The target is a DUF4406 domain-containing protein from Bacillota.

Target sequence: MKKLFISQPMRGLKDEEILKAREEIRIKAEKEIGESVELIDSFIEDYPGEINKSIPVWYLGKSIQFLSQADVAYFGGDWRNARGCNIEHEIAVQYGINRLED

Starting minibinder sequence: QSIEELIEELARELVRNSSPKEIPRFGQQDAIVQTPEDVAEQLRFMGSQASPEAQRLAEQIARRLLAAGDLEDAARQLDAVIVRLHQLAQQQ

Here is the predicted structure of the unmutated complex.
Amino acid sequence: MKKLFISQPMRGLKDEEILKAREEIRIKAEKEIGESVELIDSFIEDYPGEINKSIPVWYLGKSIQFLSQADVAYFGGDWRNARGCNIEHEIAVQYGINRLED
Amino acid sequence: QSIEELIEELARELVRNSSPKEIPRFGQQDAIVQTPEDVAEQLRFMGSQASPEAQRLAEQIARRLLAAGDLEDAARQLDAVIVRLHQLAQQQ
């Protein structure tokens, strides 16, 4: 079963809204790929264990570790307007991870 | 009141009004920061989602960042709120 990484802006979304958006992306991705996919569980609930100069960079690093597991990366929502999504997209391009894009 | 004191107060209010699993979301909210106005908008959004007191504090910080007009300093102050709220949440 192919593993799907989802990159989407989470700004202004509650957990329920994020989960709903992820399920919608799963459906679209399965139609495009033609087979079932397994969503990579990329919810990060960890706290940095020490004082960090950039908390967003720390979380992006954790997200990139999940991206490394992907057969396909789906860039959803207004991802082109999101700093972290753009960085993840560039990684996917440069390292040859298959992409789907809204 | 100093910018540092406002940041501390806002961070405390955000933690008080957020569940433990919502705290990581502040570090994962993804914005392209191009102008001091973008930073001010992000601060106001964070405050408005938490409480009227958080909204008031965020507005005070936002107004100071806009008056200074220094994008890099504004971004640093936003990150300071995020760092401080994570520190406070870890003390629980």
């Amino acid at each position: 079963m192919k593993k799907l990484f989802i990159s989407q802006p989470m700004r202004g979304l509650k957990d329920e809204e994020i989960l709903k958006a992820r399920e919608e992306i799963r459906i679209k991705a399965e139609k495009e790929i033609g087979e079932s996919v397994e969503l990579i569980d990329s919810f990060i609930e960890d706290y940095p264990g020490e004082i960090n100069k950039s908390i967003p960079v720390w979380y992006l690093g954790k997200s990139i570790q999940f991206l490394s597991q992907a057969d396909v990366a789906y860039f959803g929502g207004d991802w082109r307007n999101a700093r972290g999504c753009n960085i993840e997209h560039e990684i996917a391009v440069q390292y040859g991870i298959n992409r789907l894009e809204d | 009141q100093s910018i540092e004191e406002l940041i501390e107060e806002l961070a405390r209010e955000l933690v008080r009004n957020s569940s433990p699993k919502e705290i990581p979301r502040f570090g994962q909210q993804d914005a392209i920061v191009q102008t001091p106005e973008d930073v001010a908008e992000q601060l106001r959004f964070m405050g408005s989602q938490a409480s009227p007191e958080a909204q008031r504090l965020a507005e005070q910080i936002a107004r100071r960042l806009l008056a200074a007009g220094d994008l890099e300093d504004a971004a640093r102050q936003l990150d300071a709120v995020i760092v401080r709220l994570h520190q406070l949440a870890q003390q629980q």

All structures and binding effects described here were computed, not observed in experiments.

## Round 1: Arg25 to Glu

Swapping binder Arg25 to Glu gave a large loss in predicted binding relative to the starting design, the first baseline. Arg25, in helix 2, had formed a salt bridge with target Asp15, and the variant could not be placed reliably. Setting one acid opposite another probably turned attraction into repulsion.

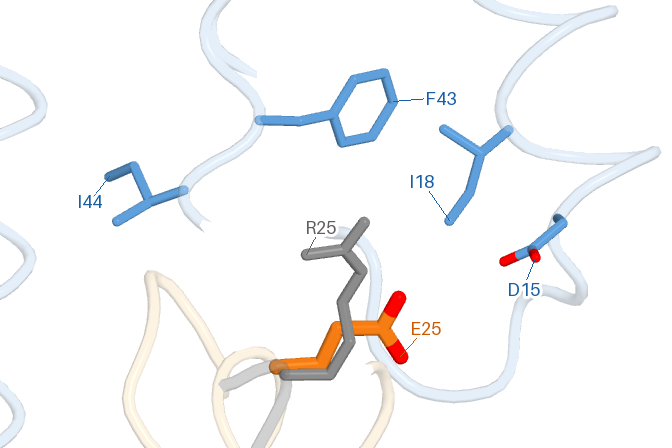
Arg25 to Glu, with the old side chain in gray, the new one in orange, and target Asp15, Ile18, Phe43 and Ile44 in blue. Throughout, dashed lines are the polar contacts of just the one model drawn; the description keeps to bonds found in a majority of the models.

## Round 2: Ala75 to Arg

With Ala75 to Arg, the modelled complex seemed more tightly bound, and the variant became the baseline. Neither side chain at this helix 5 position made a lasting contact with the target. Elsewhere, binder Gln28 let go of target Ile44, and binder Asp30 rearranged its hydrogen bonding to target Arg83. These changes did not explain the gain.

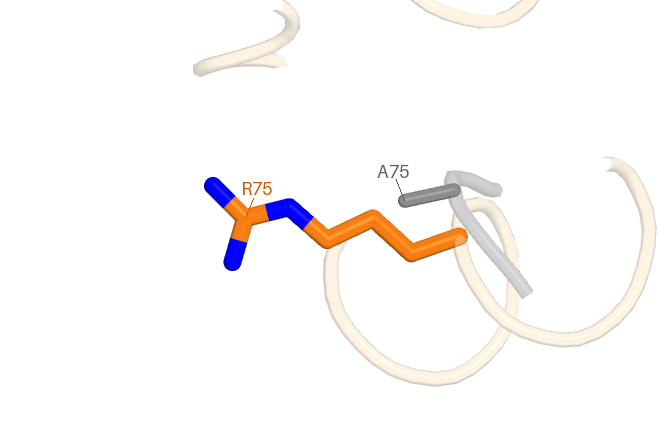
Ala75 to Arg, with no target residue near enough to draw.

## Round 3: Asp30 to Ala and Gln90 to Leu

Predicted affinity with Asp30 to Ala and Gln90 to Leu hardly departed from the baseline, which was retained. In helix 2, Ala30 kept a backbone hydrogen bond to target Arg83 but lacked the aspartate's bond to Gly84. In helix 5, Leu90 lay against target Ile51, whereas glutamine had touched Tyr47 and bonded to the Pro48 backbone. The binder shifted, and new bonds from its Gln28 to target Ser42 and Ile44 may have offset the losses.

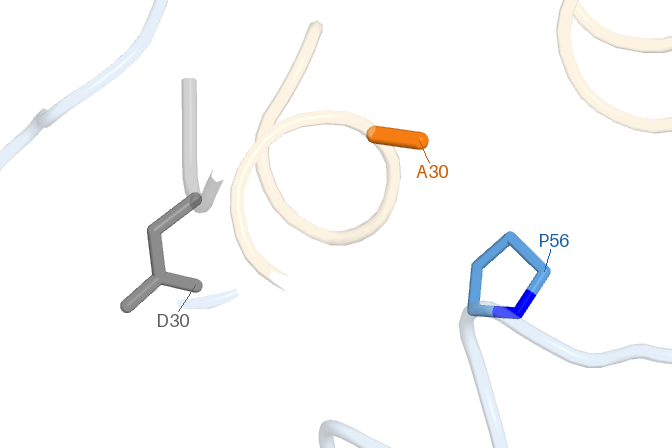
Asp30 to Ala near target Pro56, with the old binder overlaid on the new pose.

## Round 4: Val83 to Arg

Swapping binder Val83 to Arg moved predicted binding upward and set a new baseline. The valine, in helix 5, had only grazed target Ile55. Arginine rested against that residue and hydrogen-bonded to the backbone of target Lys53, suggesting that its long stem and polar tip both found a use.

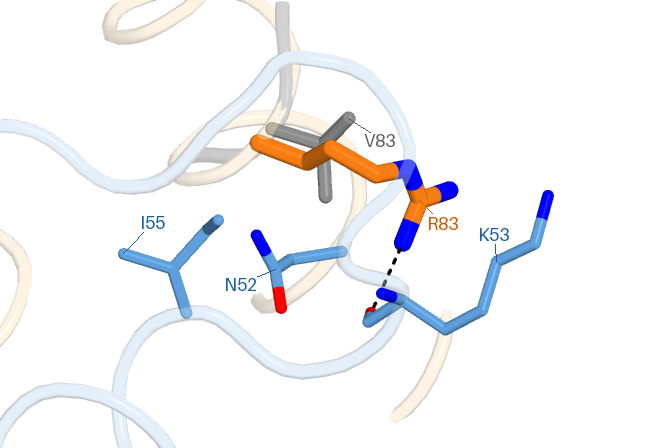
Binder Val83 to Arg beside target Asn52, Lys53 and Ile55.

## Round 5: Arg83 to Asn

Changing binder Arg83 to Asn yielded a design predicted to grip the target far less firmly than the baseline. Asparagine still touched target Ile55 and bonded to the Lys53 backbone, even adding a bond to the Ile55 backbone, so local contacts did not explain the drop. Distant losses may have mattered, including hydrogen bonds from binder Arg25 to target Leu13 and from binder Gln42 to target Arg11.

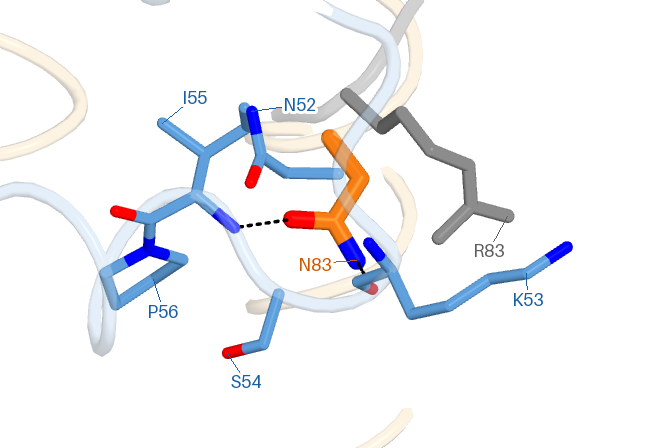
Binder Arg83 to Asn beside the target stretch from Asn52 to Pro56.

## Round 6: Pro20 to Tyr

For Pro20 to Tyr, the computed result was a large loss of binding against the baseline. Pro20, in the loop before helix 2, had made a backbone hydrogen bond to target Tyr47, and the variant had no dependable binding position. Proline restricts the backbone, so it may have held this loop in a shape suited to the target.

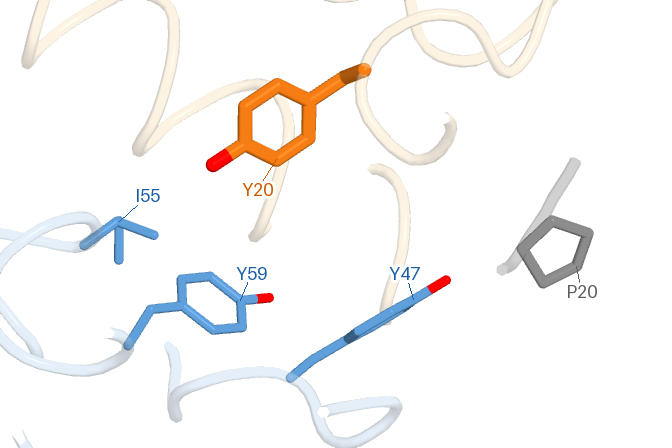
Pro20 to Tyr, overlaid on the earlier pose, with target Tyr47, Ile55 and Tyr59.

## Round 7: Pro24 to Phe and Ala31 to Trp

With Pro24 to Phe and Ala31 to Trp, both in helix 2, the modelled complex seemed more loosely bound than the baseline. Pro24 had nestled against target Glu45, Tyr47 and Tyr59, while phenylalanine met Phe43, Ile44 and Tyr59. Trp31 leaned on target Arg11, whereas alanine had brushed target Arg83. Binder Pro20 also lost its bond to target Tyr47. The added bulk may have disturbed the fit, though neither swap could be blamed alone.

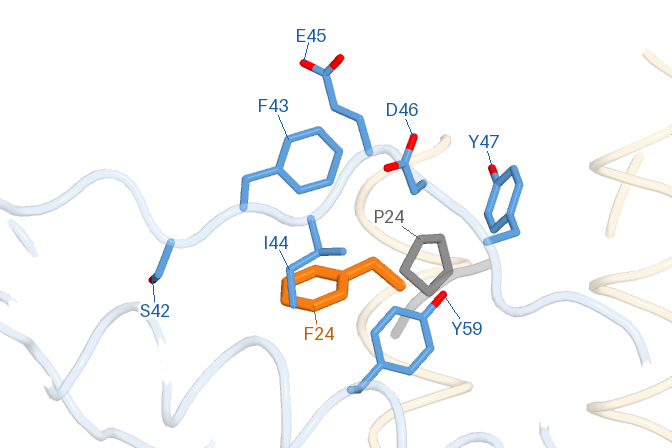
Pro24 to Phe among target residues Ser42 to Tyr47 and Tyr59.

## Round 8: Pro24 to Ala and Ala31 to Met

The affinity computed for Pro24 to Ala with Ala31 to Met was about that of the baseline, so the pair was not kept. Ala24 retained target Tyr59 but gave up Glu45 and Tyr47. Met31 skimmed target Arg83, as alanine had, and also Arg11. A new contact between binder His86 and target Tyr47 may have made up for some lost packing.

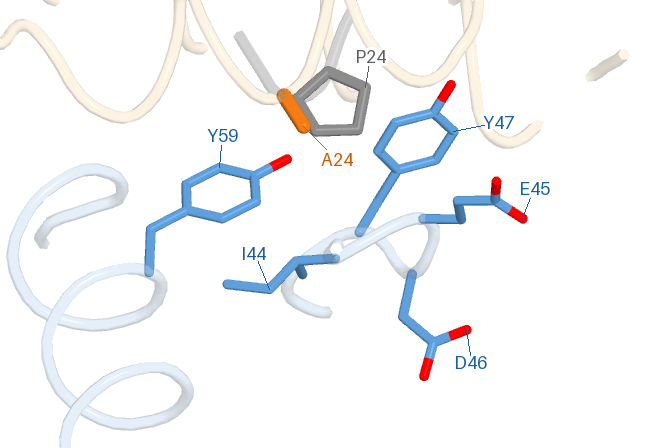
Pro24 to Ala near target Glu45, Tyr47 and Tyr59.

## Round 9: Gln28 to Arg and Arg83 to Asn

Together, the binder swaps Gln28 to Arg and Arg83 to Asn sent predicted binding sharply downward from the baseline. In helix 2, Arg28 kept glutamine's contact with target Met10 but lost Tyr59. Asn83 again bonded to the backbones of target Lys53 and Ile55. Since it had caused a large drop by itself on this baseline, the effect of Arg28 remained unclear.

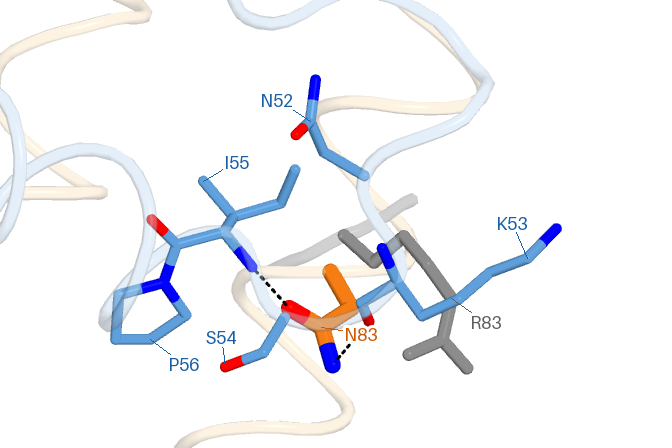
Binder Arg83 to Asn with target Asn52, Lys53, Ser54, Ile55 and Pro56.

## Round 10: Phe45 to Met and Gln90 to Tyr

Phe45 to Met with Gln90 to Tyr yielded a binder expected to hold the target much less firmly than the baseline. Phe45, in helix 3, had covered target Arg11 and Gly12, but methionine found no stable partner. Tyr90 still touched target Tyr47, without glutamine's hydrogen bond to the Pro48 backbone. Losing the flat ring, the amide or both could have been responsible.

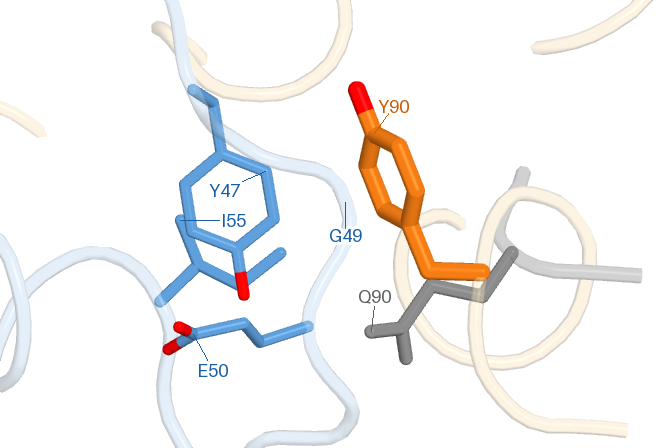
Gln90 to Tyr near target Tyr47, Gly49, Glu50 and Ile55, with the old binder overlaid on the new pose.

## Round 11: Ala31 to Met and Ile82 to Leu

Pairing Ala31 to Met with Ile82 to Leu gave a gain in predicted binding, and both swaps entered the baseline. Met31 lightly touched target Arg11 as well as the target Arg83 that alanine had grazed. Leu82, in helix 5, sat against target Ile55 and Pro56 just as isoleucine had, and binder His86 gained target Tyr47. A subtly better hydrophobic fit was plausible, but neither swap was tested alone.

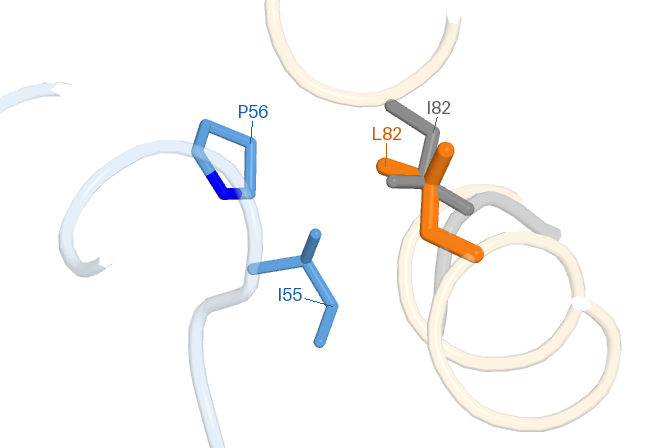
Ile82 to Leu beside target Ile55 and Pro56.

## Round 12: Ile23 to Glu

With Ile23 to Glu, the complex was predicted to be far more loosely bound than the baseline. Ile23, in helix 2, had lain against target Tyr47, and the variant settled into no trustworthy arrangement. A carboxylate is costly to strip of water and was probably a poor replacement for a hydrocarbon beside that ring.

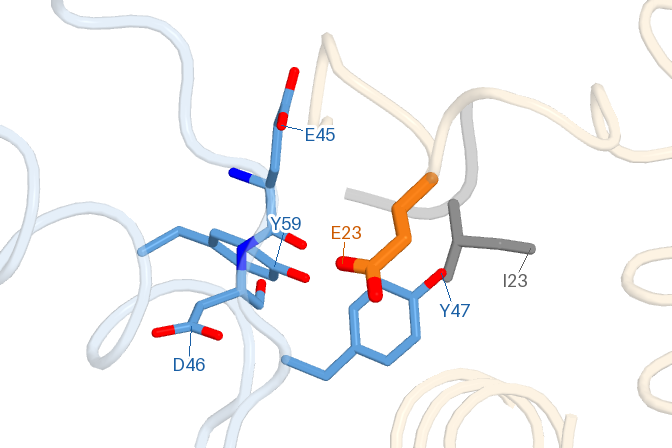
Ile23 to Glu, overlaid on the earlier pose, with target Glu45, Asp46, Tyr47 and Tyr59.

## Round 13: Pro24 to Ala

Predicted affinity for Pro24 to Ala alone was roughly level with the baseline, so proline stayed. Alanine again kept target Tyr59 while losing Glu45 and Tyr47, and binder Arg25 and Gln29 exchanged some partners. The proline ring thus appeared dispensable here, at least when its replacement was small.

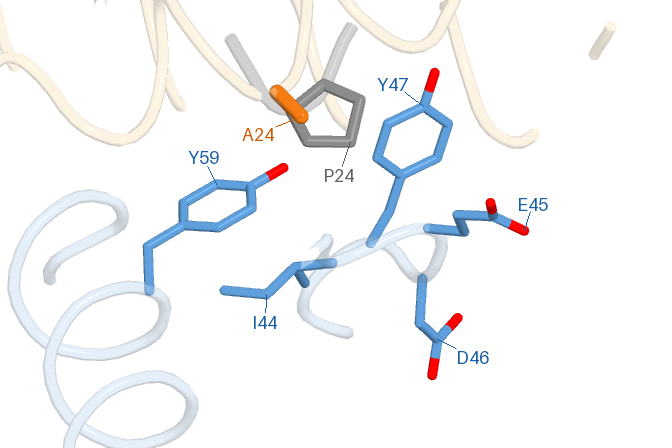
Pro24 to Ala with target residues Ile44 to Tyr47 and Tyr59.

## Round 14: Pro24 to Leu and Leu82 to Phe

Pro24 to Leu with Leu82 to Phe took computed binding steeply downward from the baseline. Both positions kept their target partners: Glu45, Tyr47 and Tyr59 for the first, Ile55 and Pro56 for the second. Elsewhere, binder Lys21 stopped packing against target Glu45, and binder Arg25 lost a bond to the target Met10 backbone. Either larger side chain may have crowded the interface, although the contacts did little to explain so large a fall.

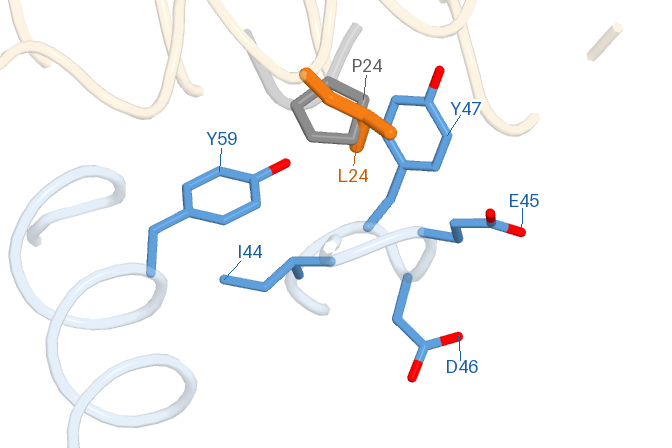
Pro24 to Leu near target Glu45, Tyr47 and Tyr59.

## Round 15: Ile23 to Gln

Ile23 to Gln produced a binder whose predicted grip was far weaker than the baseline's. Where isoleucine had rested on target Tyr47, the glutamine variant gave no convincing complex. Because neutral glutamine fared like glutamate, the likely problem was the loss of a hydrophobic side chain more than the addition of charge.

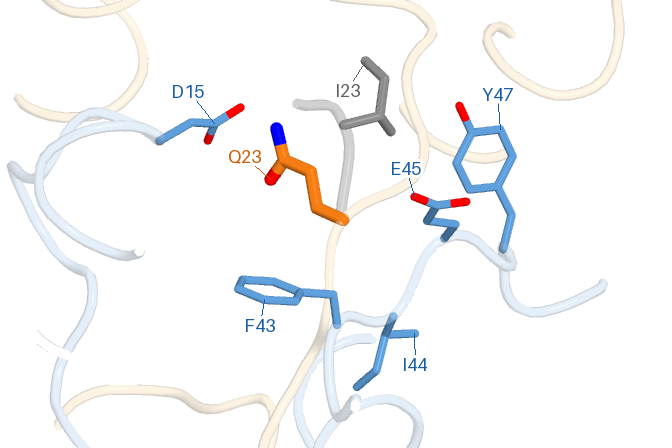
Ile23 to Gln, overlaid on the earlier pose, with target Asp15, Phe43, Ile44, Glu45 and Tyr47.

## Round 16: Asp30 to Ala and Ile32 to Asp

For Asp30 to Ala with Ile32 to Asp, the result was a gain in predicted binding, and this helix 2 pair joined the baseline. Ala30 gave up a salt bridge with target Arg83 but bonded to it through the backbone and touched target Pro56. Ile32 had lain against target Asn81 and Arg83. Asp32 instead met target Ala82, hydrogen-bonded to the Met10 backbone and used its own backbone to bond to Arg11.

Ala30 had brought no gain when paired with Leu90 on an earlier baseline. Moving the acid along the helix may have allowed a better hydrogen-bond network, but the credit belonged to the pair.

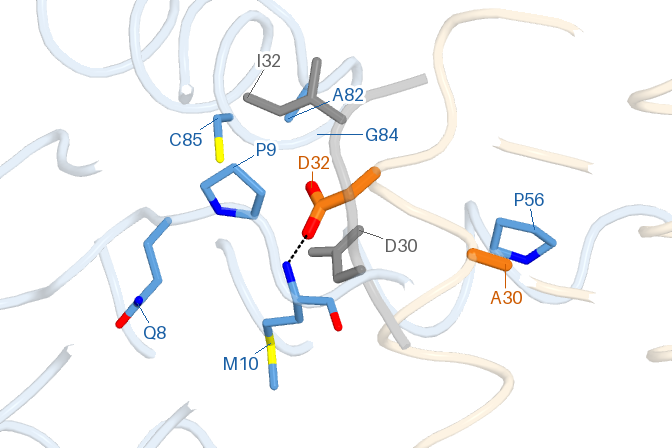
Ile32 to Asp and Asp30 to Ala near target Met10, Pro56, Ala82 and Gly84, with the old binder overlaid on the new pose.

## Round 17: Arg12 to Glu and Arg83 to Asn

With binder Arg12 to Glu and Arg83 to Asn, the modelled complex seemed about as tightly bound, and the baseline stood. Position 12, in helix 1, had no persistent target contact before or after. Arg83 had touched and bonded to target Lys53, whereas Asn83 only brushed target Asn52 and Ile55. The contacts did not show why a previously costly swap was now tolerated. Either Glu12 or the intervening changes to the baseline may have compensated.

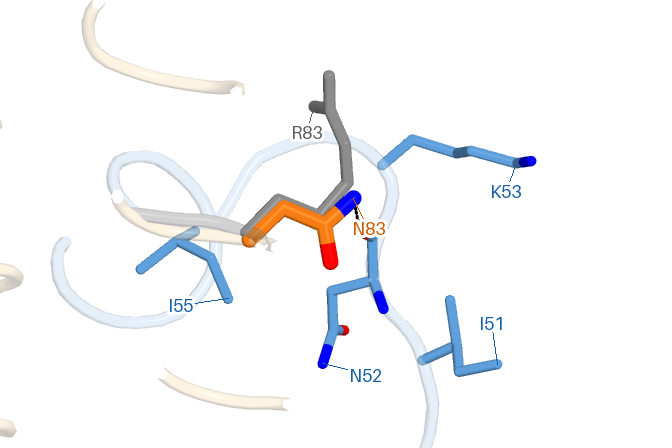
Binder Arg83 to Asn near target Ile51, Asn52, Lys53 and Ile55.

## Round 18: Gln34 to Leu

Gln34 to Leu drove predicted binding far below the baseline. This loop glutamine had contacted target Asn81 and hydrogen-bonded to the backbone of target Arg83, and the variant's placement was uncertain. Leucine is similar in size but has no amide, which suggested that the polar contact mattered.

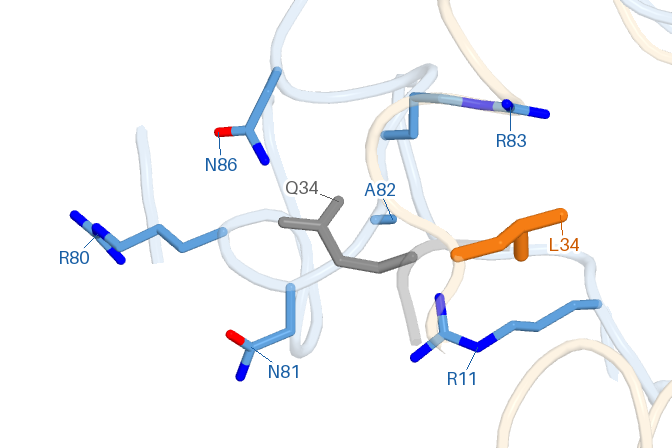
Gln34 to Leu, overlaid on the earlier pose, with target Arg11, Asn81, Arg83 and Asn86.

## What the predictions favor

The best design was the one from round 16, predicted to bind far better than the start and with a confidently modelled interface. It carried Asp30 to Ala, Ala31 to Met, Ile32 to Asp, Ala75 to Arg, Ile82 to Leu and Val83 to Arg.

Final sequence: QSIEELIEELARELVRNSSPKEIPRFGQQAMDVQTPEDVAEQLRFMGSQASPEAQRLAEQIARRLLAAGDLEDARRQLDAVLRRLHQLAQQQ

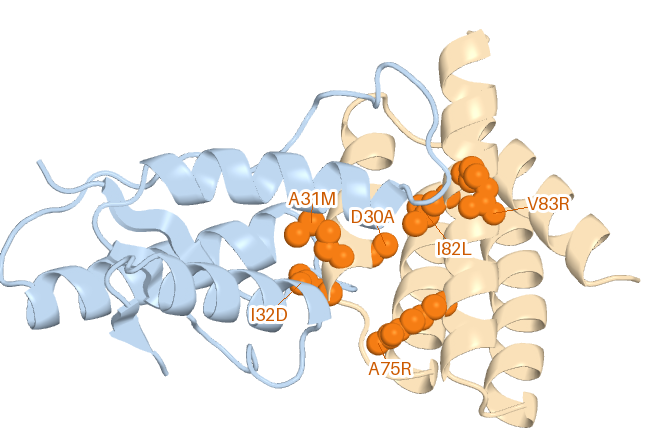
The whole final complex, with the target in pale blue, the binder in pale orange and the side chains that differ from the start as orange spheres.

Helix 2 and its flanking loops carried much of the modelled interface. There the predictions favor binder Pro20 and a hydrophobic Ile23 beside target Tyr47, a compact proline or alanine at position 24 against target Tyr59, and a positive Arg25 opposite target Asp15. They also favor Ala30, Met31 and Asp32 as a group, with methionine against target Pro56, Tyr59 and Leu60, and with Gln28, Asp32 and Gln34 hydrogen-bonding to the target's backbone.

In helix 5, the preferred set was Leu82 against target Ile55, Arg83 reaching target Lys53 and Gln90 bonding to target Pro48, although the last two could be replaced in some combinations. Arg75 helped for no evident reason. In helix 3, the aromatic Phe45 lay along target Gly12 to Lys14.

The clearest things to avoid, by these predictions, are an acid at binder position 25, a polar residue at 23, tyrosine at 20 and leucine at 34. Asparagine at 83 is risky. Bulky residues at 24, tryptophan at 31, phenylalanine at 82, methionine at 45 and tyrosine at 90 also call for caution, though each was seen only alongside another swap.